Scientist: The target is a TlpA family protein disulfide reductase from Nevskiaceae: MPKLLSAALLALACALPAQAATIGDMAPEAAGVVLSGPEGIKLSQLKGRVVIVDFWASWCGPCIQAMPELDAMRADLHKKGYGDKFEVLGVSIDRNVEDARRFAKARPVTYPLVVDQLGFAPRFYEVWRLPATYLVAQDGRISMVYHGYGAGFTEDLKQRVIALMNKK

The starting design is an antibody Fv, numbered sequentially along each chain: VH: EVQLVESGGGLVQPGGSLRLSCAASGYTFSKYYMNWVRQAPGKGLEWVGWIDTGSGSTTYAADFKRRFTFSLDTSKSTAYLQMNSLRAEDTAVYYCAKSGTDEEDGAFAMDVWGQGTLVTVSS VL: DIQMTQSPSSLSASVGDRVTITCSASQDIDKFLNWYQQKPGKAPKVLIYFADKLLSGVPSRFSGSGSGTDFTLTISSLQPEDFATYYCQQNLEFPYTFGQGTKVEIK

Structure prediction before any mutation:
């Protein structure tokens, strides 16, 4: 195996920025097999809205606790008339679509869910653990990133969503 | 090799305080969750809580929330458990245990444990 | 809190026996159930996560099954090194909780 070719490939991979998709960056595309919601829904179709991109998996206990809170927050804002200004997109990193489908059927939420079985979004977002939540502003740029789940997560996120929706 | 080593256990009087350390090596400290689990002599396992070693966010079981505090020194890859207002029923072996975040690491199961450190609360 | 109840509290078995331990949750925990083995004087060791998935390096004689509220750990052919206490643990909701343990002893 030529060491120069291996070094060149590693150097090209290592030449990428040291940080994952961060605040201020354009949010990478998020799409996959649609479990629920509009046919073909993906992040790029939600441009102009504030979007929460929430990465989850059928085996992620903390994700299970976060998802009902996100659903309730979305329902509240949509009931207040913000439906054209705000959306949540749940993106599963399950390798098997049927594991994600089983989970979603057993623990339904009302926001769109997709499964990225090819792993494109988690790779480009550089999702390194779950849950991972990205707040995407109307212009498609990341406004906030949450890695993990903890007390006050949903309230902080809601305040930021409202703040973004009230700008301009 | 992933390793966790607890230290700081010992004998303490009721009402006293003690700080336990959990030194981690062999993995990226900030990537995972650190659990604290205790086991009273002859008894089962009891989850105390966990700390997200990346963000510092904490979750405690309700019985410990007021008296126990988790903290980190990320430069030393070390998690701490500060125990205050200790009671006789806090006598136990205290373990730190790393949770995975991926199916290869056992998802959120506690996949690596330290050897434990004994805390004895006695007059 | 979700209560986890194991059965039996202890059992005696011979090398080569098939051993079954059960664990019941006080509410539906889907498959968020892990199994740990603990030998005297040692820290616990995870065997199975997500009800039925075996950790790398754990012998294939260990298996888990169940979902919802009722779960089973099976050792298909008990070996001398399997004499230990076994704990189930749910990790769906905080606080995470363990069963009281099942001690497997030599007959």
């Amino acid at each position: 195996m030529p060491k120069l070719l291996s070094a060149a490939l590693l150097a090209l991979a290592c030449a990428l920025p040291a940080q994952a998709a961060t605040i201020g960056d354009m949010a990478p595309e998020a799409a996959g097999v649609v479990l629920s919601g509009p046919e073909g829904i993906k992040l790029s179709q939600l441009k102009g809205r504030v979007v929460i991109v929430d990465f989850w998996a059928s085996w992620c206990g903390p994700c299970i606790q976060a998802m009902p809170e996100l659903d309730a927050m979305r329902a509240d804002l949509h009931k207040k008339g913000y439906g054209d200004k705000f959306e949540v997109l749940g993106v599963s990193i399950d390798r098997n679509v049927e594991d994600a489908r089983r989970f979603a059927k057993a623990r339904p939420v009302t926001y769109p869910l997709v499964v990225d079985q090819l792993g494109f979004a988690p790779r480009f977002y550089e999702v390194w653990r779950l849950p991972a939540t990205y707040l995407v502003a109307q212009d498609g740029r990341i406004s906030m990133v949450y890695h993990g789940y903890g007390a006050g997560f949903t309230e902080d996120l809601k305040q930021r969503v409202i703040a973004l929706m009230n700008k301009k | 090799e992933v390793q966790l080593v607890e230290s700081g256990g010992g004998l303490v009087q009721p009402g006293g305080s003690l700080r336990l350390s959990c030194a981690a090596s062999g993995y990226t400290f900030s990537k995972y969750y650190m659990n604290w689990v205790r086991q009273a002599p002859g008894k089962g396992l009891e989850w105390v809580g966990w700390i997200d070693t990346g963000s510092g966010s904490t979750t405690y079981a309700a019985d410990f929330k007021r008296r126990f505090t988790f903290s980190l020194d990320t430069s030393k890859s070390t998690a701490y458990l500060q125990m205050n207002s200790l009671r006789a029923e806090d006598t136990a072996v205290y373990y730190c245990a790393k949770s995975g975040t991926d199916e290869e690491d056992g998802a959120f199961a506690m996949d690596v444990w330290g050897q434990g450190t004994l805390v004895t609360v006695s007059s | 809190d979700i209560q986890m109840t194991q059965s039996p509290s202890s059992l005696s078995a011979s090398v080569g026996d098939r051993v079954t331990i059960t664990c019941s949750a006080s509410q539906d925990i889907d498959k968020f159930l892990n199994w740990y083995q603990q030998k005297p004087g040692k820290a616990p060791k995870v065997l199975i996560y997500f009800a039925d998935k075996l950790l790398s390096g754990v012998p294939s004689r260990f298996s888990g099954s169940g979902s919802g509220t009722d779960f089973t750990l099976t050792i298909s052919s008990l070996q001398p090194e399997d004499f230990a206490t076994y704990y189930c643990q749910q990790n769906l909701e905080f606080p995470y909780t363990f069963g009281q343990g099942t001690k497997v002893e030599i007959k």

How does it sit?

Colleague: The structures and binding effects, however plausible, are computed and not measured. The Fv covers the target's W59-C60-G61-P62 stretch, with VH F108 and VL F32 packed against it and VH W50 on P62. On one side, VH K31 lies on target W128 and VH D52 forms a salt bridge with R129. On the other, VL L92 and F94 meet target I64 and Q65, while VL D30 pairs with R102.

Scientist: What happens with VH Y33F and VL L92D/F94Q?

Colleague: That variant ranks far lower than the starting design, its parent. VL L92 and F94 normally pack on target I64 and Q65, and VH Y33 grazes R129. Putting a carboxylate beside the nonpolar I64 could be costly, but the variant has no reliable pose to check.

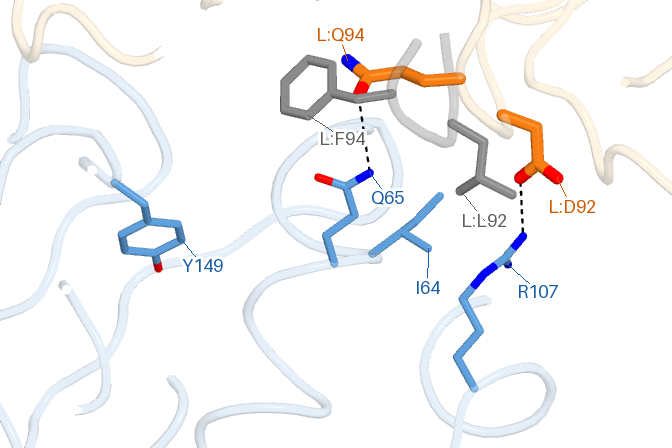
VL L92D/F94Q near target I64, Q65, R107 and Y149, with old side chains gray, new ones orange and target residues blue. These views use one predicted model apiece and draw its polar contacts as dashes; the description keeps to bonds found in a majority of the models.

Scientist: And VH K31L/F108L with VL D30N/Y96N?

Colleague: It is predicted to bind much more weakly, again without a trustworthy pose. In the parent, the VH F108 ring in CDR-H3 spans target W59, C60, P62 and L130. Leucine may cover that surface poorly, though the changes opposite target W128 and R102 could also contribute.

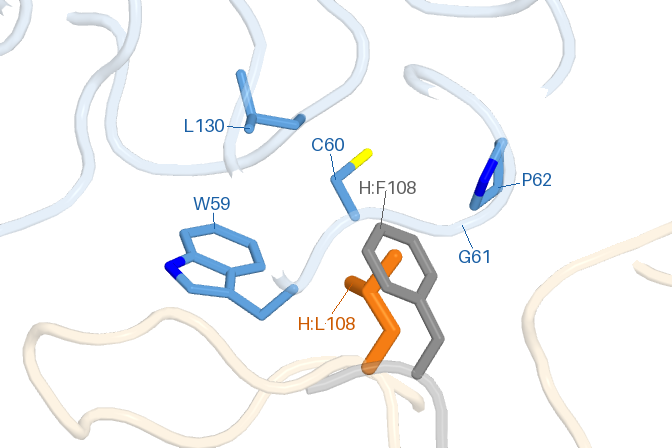
VH F108L beside target W59, C60, P62 and L130.

Scientist: What about VH W50Y with VL F32Y?

Colleague: We'd expect a much weaker binder. The smaller ring at VH 50 loses its hold on target P62. VL Y32 gains a hydrogen bond to the target S58 backbone and keeps W59 and I64, but gives up C60 and G61. The lost packing seems to outweigh the new bond.

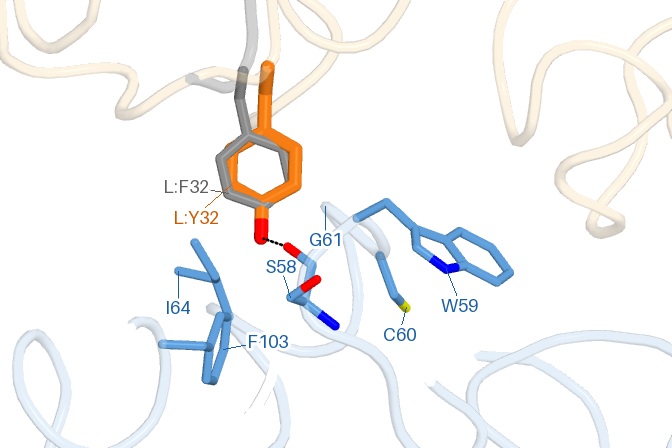
VL F32Y among target S58, W59, C60, G61 and I64.

Scientist: Suppose VL F32Y comes with VH S55R/F108N instead?

Colleague: This also ranks far lower, and its placement is uncertain. Asparagine removes the central aromatic ring at VH 108, while VH R55 puts positive charge where serine only brushed target R129. Either could plausibly hurt.

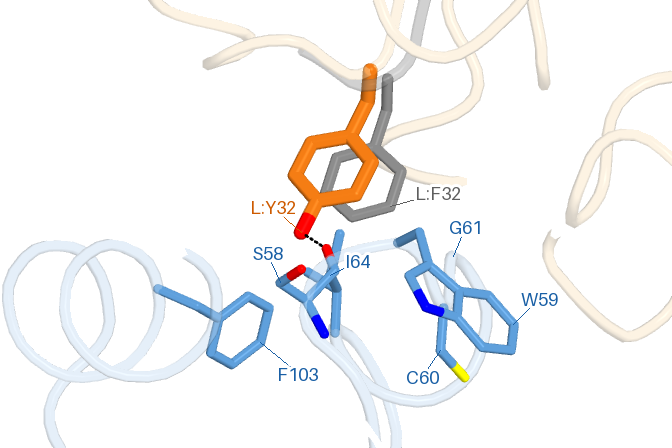
VL F32Y with target S58, W59, I64 and F103.

Scientist: How does VH S30A/K31T with VL D28R/Y96K fare?

Colleague: It is predicted to bind far more weakly, although the contacts hardly explain why. VH T31 still packs on target W128, and VH A30 and VL R28 remain marginal. VL 96 loses a faint touch on target P62, and VL F50 leaves S58, but VL E93 and F94 gain contacts with Q65 and Y149, respectively.

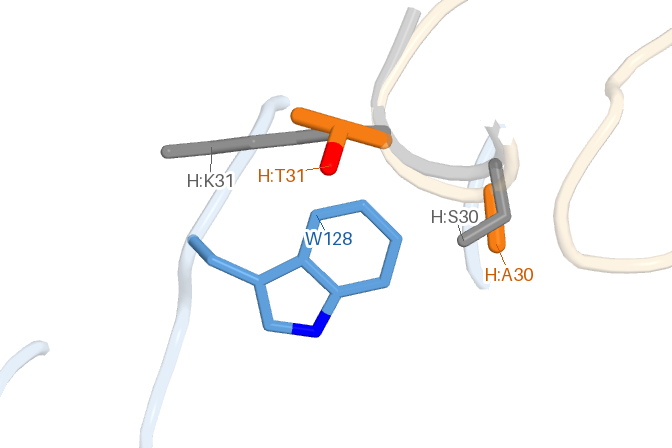
VH S30A/K31T next to target W128.

Scientist: What does VL D30L/L92V do?

Colleague: It ranks higher and becomes the parent. VL 30, in CDR-L1, trades its salt bridge with target R102 for packing on F103 and R107. An exposed salt bridge often gains little over hydration, so covering nonpolar surface may be worth more. VL V92 keeps leucine's packing on target I64 and backbone hydrogen bond to Q65. The two substitutions can't be credited separately.

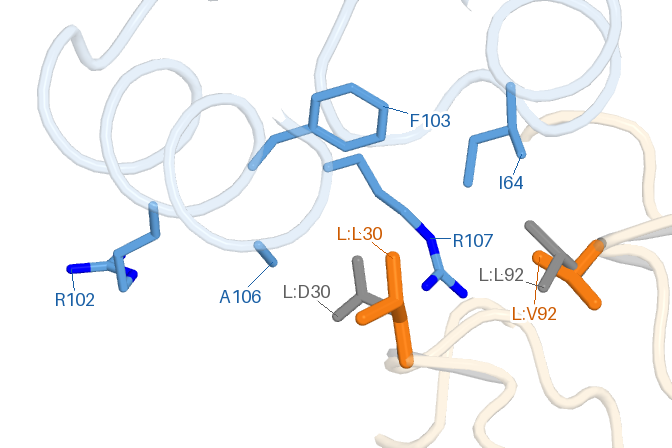
VL D30L/L92V facing target I64, R102, F103, A106 and R107.

Scientist: And adding VH K31R/F108Y/M110F with VL E93D?

Colleague: That is expected to be a stronger binder, so all four are carried forward. VH Y108 keeps the ring against target W59, C60 and P62 and adds a hydrogen bond to the L130 backbone, plausibly through its hydroxyl. VH Y33 gains a bond to the target Y149 backbone, although VH A107 comes off W59. VH R31 stays on target W128, while VH F110 and VL D93 make little or no contact.

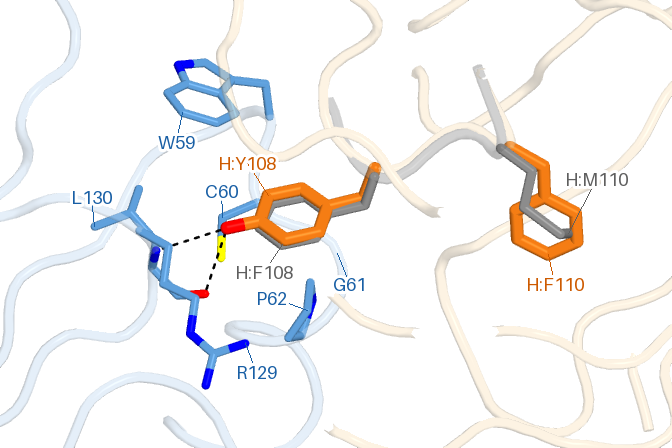
VH F108Y/M110F with target W59, C60, P62 and L130.

Scientist: Where does VH G54L/S99A/G100S leave us?

Colleague: It is predicted to bind more tightly and is the new parent. Glycine at VH 54, in CDR-H2, had no lasting contact, whereas leucine packs on target W128 and R129. Nearby, VH R31 gains a backbone hydrogen bond to R129, VH Y33 packs on that arginine, and VH S57 settles on target G150. VH A99 and S100 stay off the target, though they might help by shaping CDR-H3.

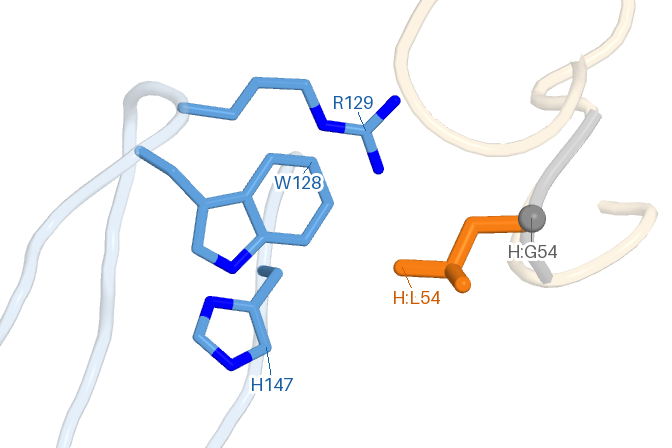
VH G54L beside target W128, R129 and H147.

Scientist: How about VH S57G/T58M/Y108R?

Colleague: That ranks far lower, with no dependable pose. The parent's VH S57 packs on target G150 and bonds to the A151 backbone, which VH T58 just touches. Glycine strips away that serine side chain, and arginine at VH 108 brings charge onto the largely nonpolar W59-to-P62 surface. Both look unfavorable.

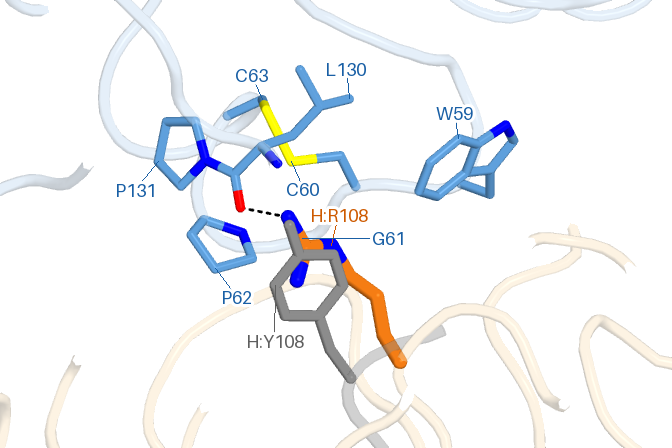
VH Y108R near target W59, C60, P62 and L130.

Scientist: And VH D105E with VL K31E?

Colleague: It ranks about the same, so the parent stays. Neither position has a stable contact before or after, which may be why even a charge reversal is tolerated. VH L54 loses its packing on target R129, with no evident cost.

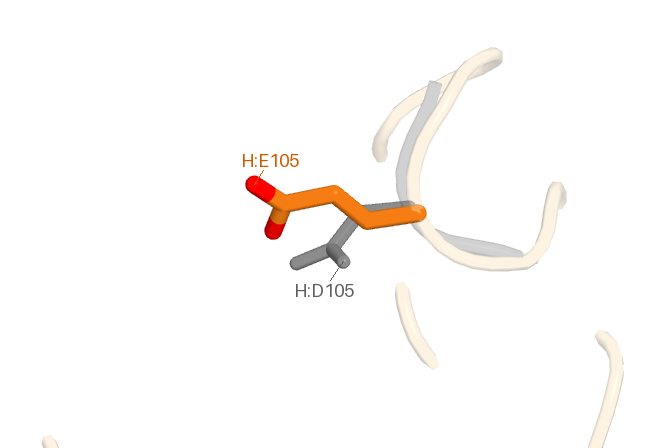
VH D105E, with no target residue close enough to be drawn.

Scientist: What comes of VH S57W with VL F32H?

Colleague: The variant is expected to be a weaker binder. VH W57 spreads over target Y146, Y149, G150 and F153 but forfeits the bond to A151. VL H32 bonds to the target S58 backbone, much as tyrosine does, while losing G61 and F103. VH Y33 also gains a bond to the target L130 backbone. These additions apparently don't repay the losses.

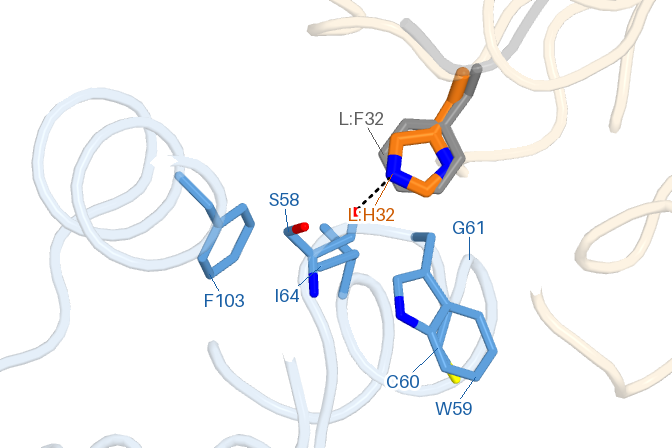
VL F32H among target S58, W59, G61, I64 and F103.

Scientist: What about VH Y32F/L54T?

Colleague: It ranks lower. VH T54 keeps target W128 but swaps packing on R129 for a hydrogen bond, and VH R31 loses its backbone bond to that arginine. VH 32 only skims R129 with either ring. This suggests that the spot prefers leucine's larger nonpolar surface, though the missing tyrosine hydroxyl could matter too.

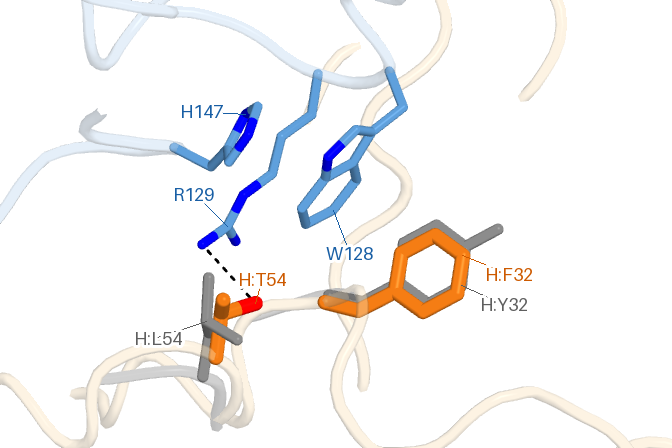
VH Y32F/L54T near target W128, R129 and H147.

Scientist: And VL L30Y/F32S?

Colleague: That one is predicted to bind more weakly. VL Y30 leaves target F103 and A106, where the parent's leucine sits, for D99 and R102, hydrogen bonding to D99. VL S32 is probably too small to replace a ring that covered W59 through G61, I64 and F103. Despite some new packing elsewhere, VH E103 also ends up near target D94, where like charges may repel.

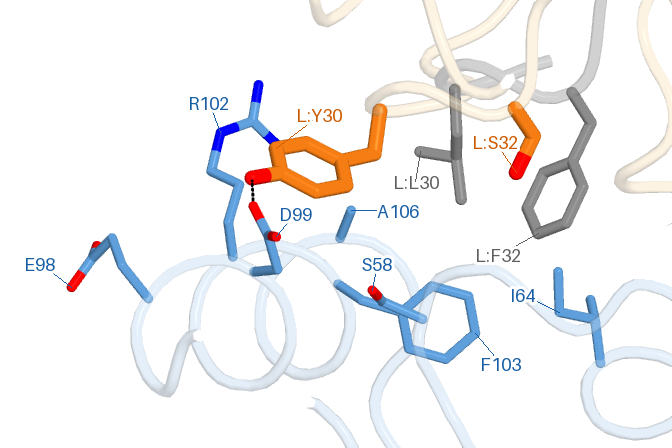
VL L30Y/F32S with target I64, D99, R102, F103 and A106.

Scientist: How does VL L30F/V92L compare?

Colleague: It ranks lower than the parent. VL F30 keeps target F103 and A106 and adds R107, while VL L92 makes the same contacts as valine. However, VL F32 loses target F103, VH S57 loses G150, and VH R31 loses its bond to R129. The bulkier pair may nudge the whole Fv out of its fit.

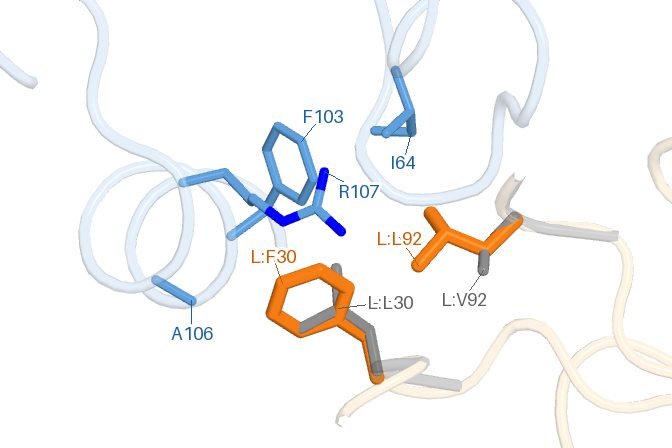
VL L30F/V92L facing target I64, F103, A106 and R107.

Scientist: What happens with VH Y32N/T101W/E103D and VL L30K?

Colleague: It is expected to be a far weaker binder, and no convincing pose emerges. In the parent, VH T101 packs on target R129, and VH E103 both packs on and hydrogen bonds to W59. Tryptophan might crowd the first site, and aspartate might fall short of the second. VL K30 would also put charge on the target's F103 patch.

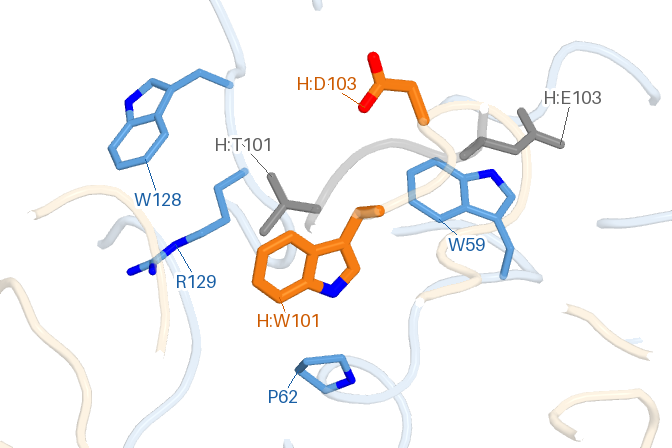
VH T101W/E103D laid onto the parent's pose, near target W59, P62, W128 and R129.

Scientist: Which design is best overall?

Colleague: The one carrying VH K31R/G54L/S99A/G100S/F108Y/M110F and VL D30L/L92V/E93D. It ranks far higher than the start, and its interface is predicted with confidence. Its sequence is: VH: EVQLVESGGGLVQPGGSLRLSCAASGYTFSRYYMNWVRQAPGKGLEWVGWIDTLSGSTTYAADFKRRFTFSLDTSKSTAYLQMNSLRAEDTAVYYCAKASTDEEDGAYAFDVWGQGTLVTVSS VL: DIQMTQSPSSLSASVGDRVTITCSASQDILKFLNWYQQKPGKAPKVLIYFADKLLSGVPSRFSGSGSGTDFTLTISSLQPEDFATYYCQQNVDFPYTFGQGTKVEIK

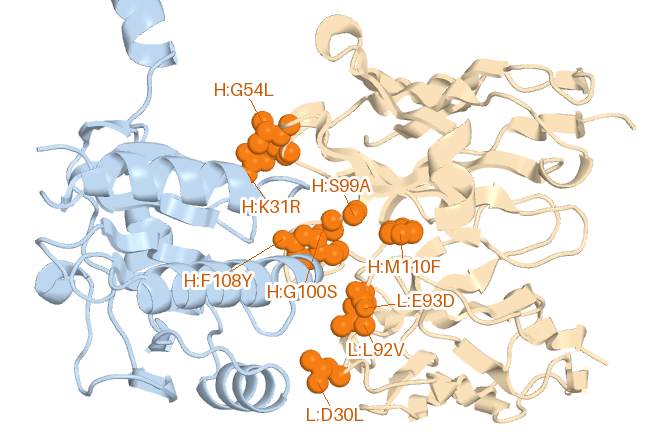
The whole final complex, with the target pale blue, the binder pale orange and side chains that differ from the start as orange spheres.

Scientist: So what does this target want from a binder?

Colleague: The predictions favor aromatic rings around the target's W59-to-P62 stretch: phenylalanine at VL 32, tryptophan at VH 50, and tyrosine at VH 108, which also bonds to the L130 backbone. On the flanks they favor moderate aliphatic side chains, with VL L30 on target F103 and A106, VL V92 on I64, and VH L54 on W128 and R129. Polar contacts complete the fit: VH D52 and the VH R31 backbone with target R129, VH E103 with W59, and VH Y33 and S57 with the backbone at Y149 and A151.

They argue against losing the ring at VH 108, putting charge on the nonpolar patches, enlarging VL 30 to an aromatic, or trading close packing for a hydrogen bond. Every variant changes several residues, so these preferences are inferred from combinations.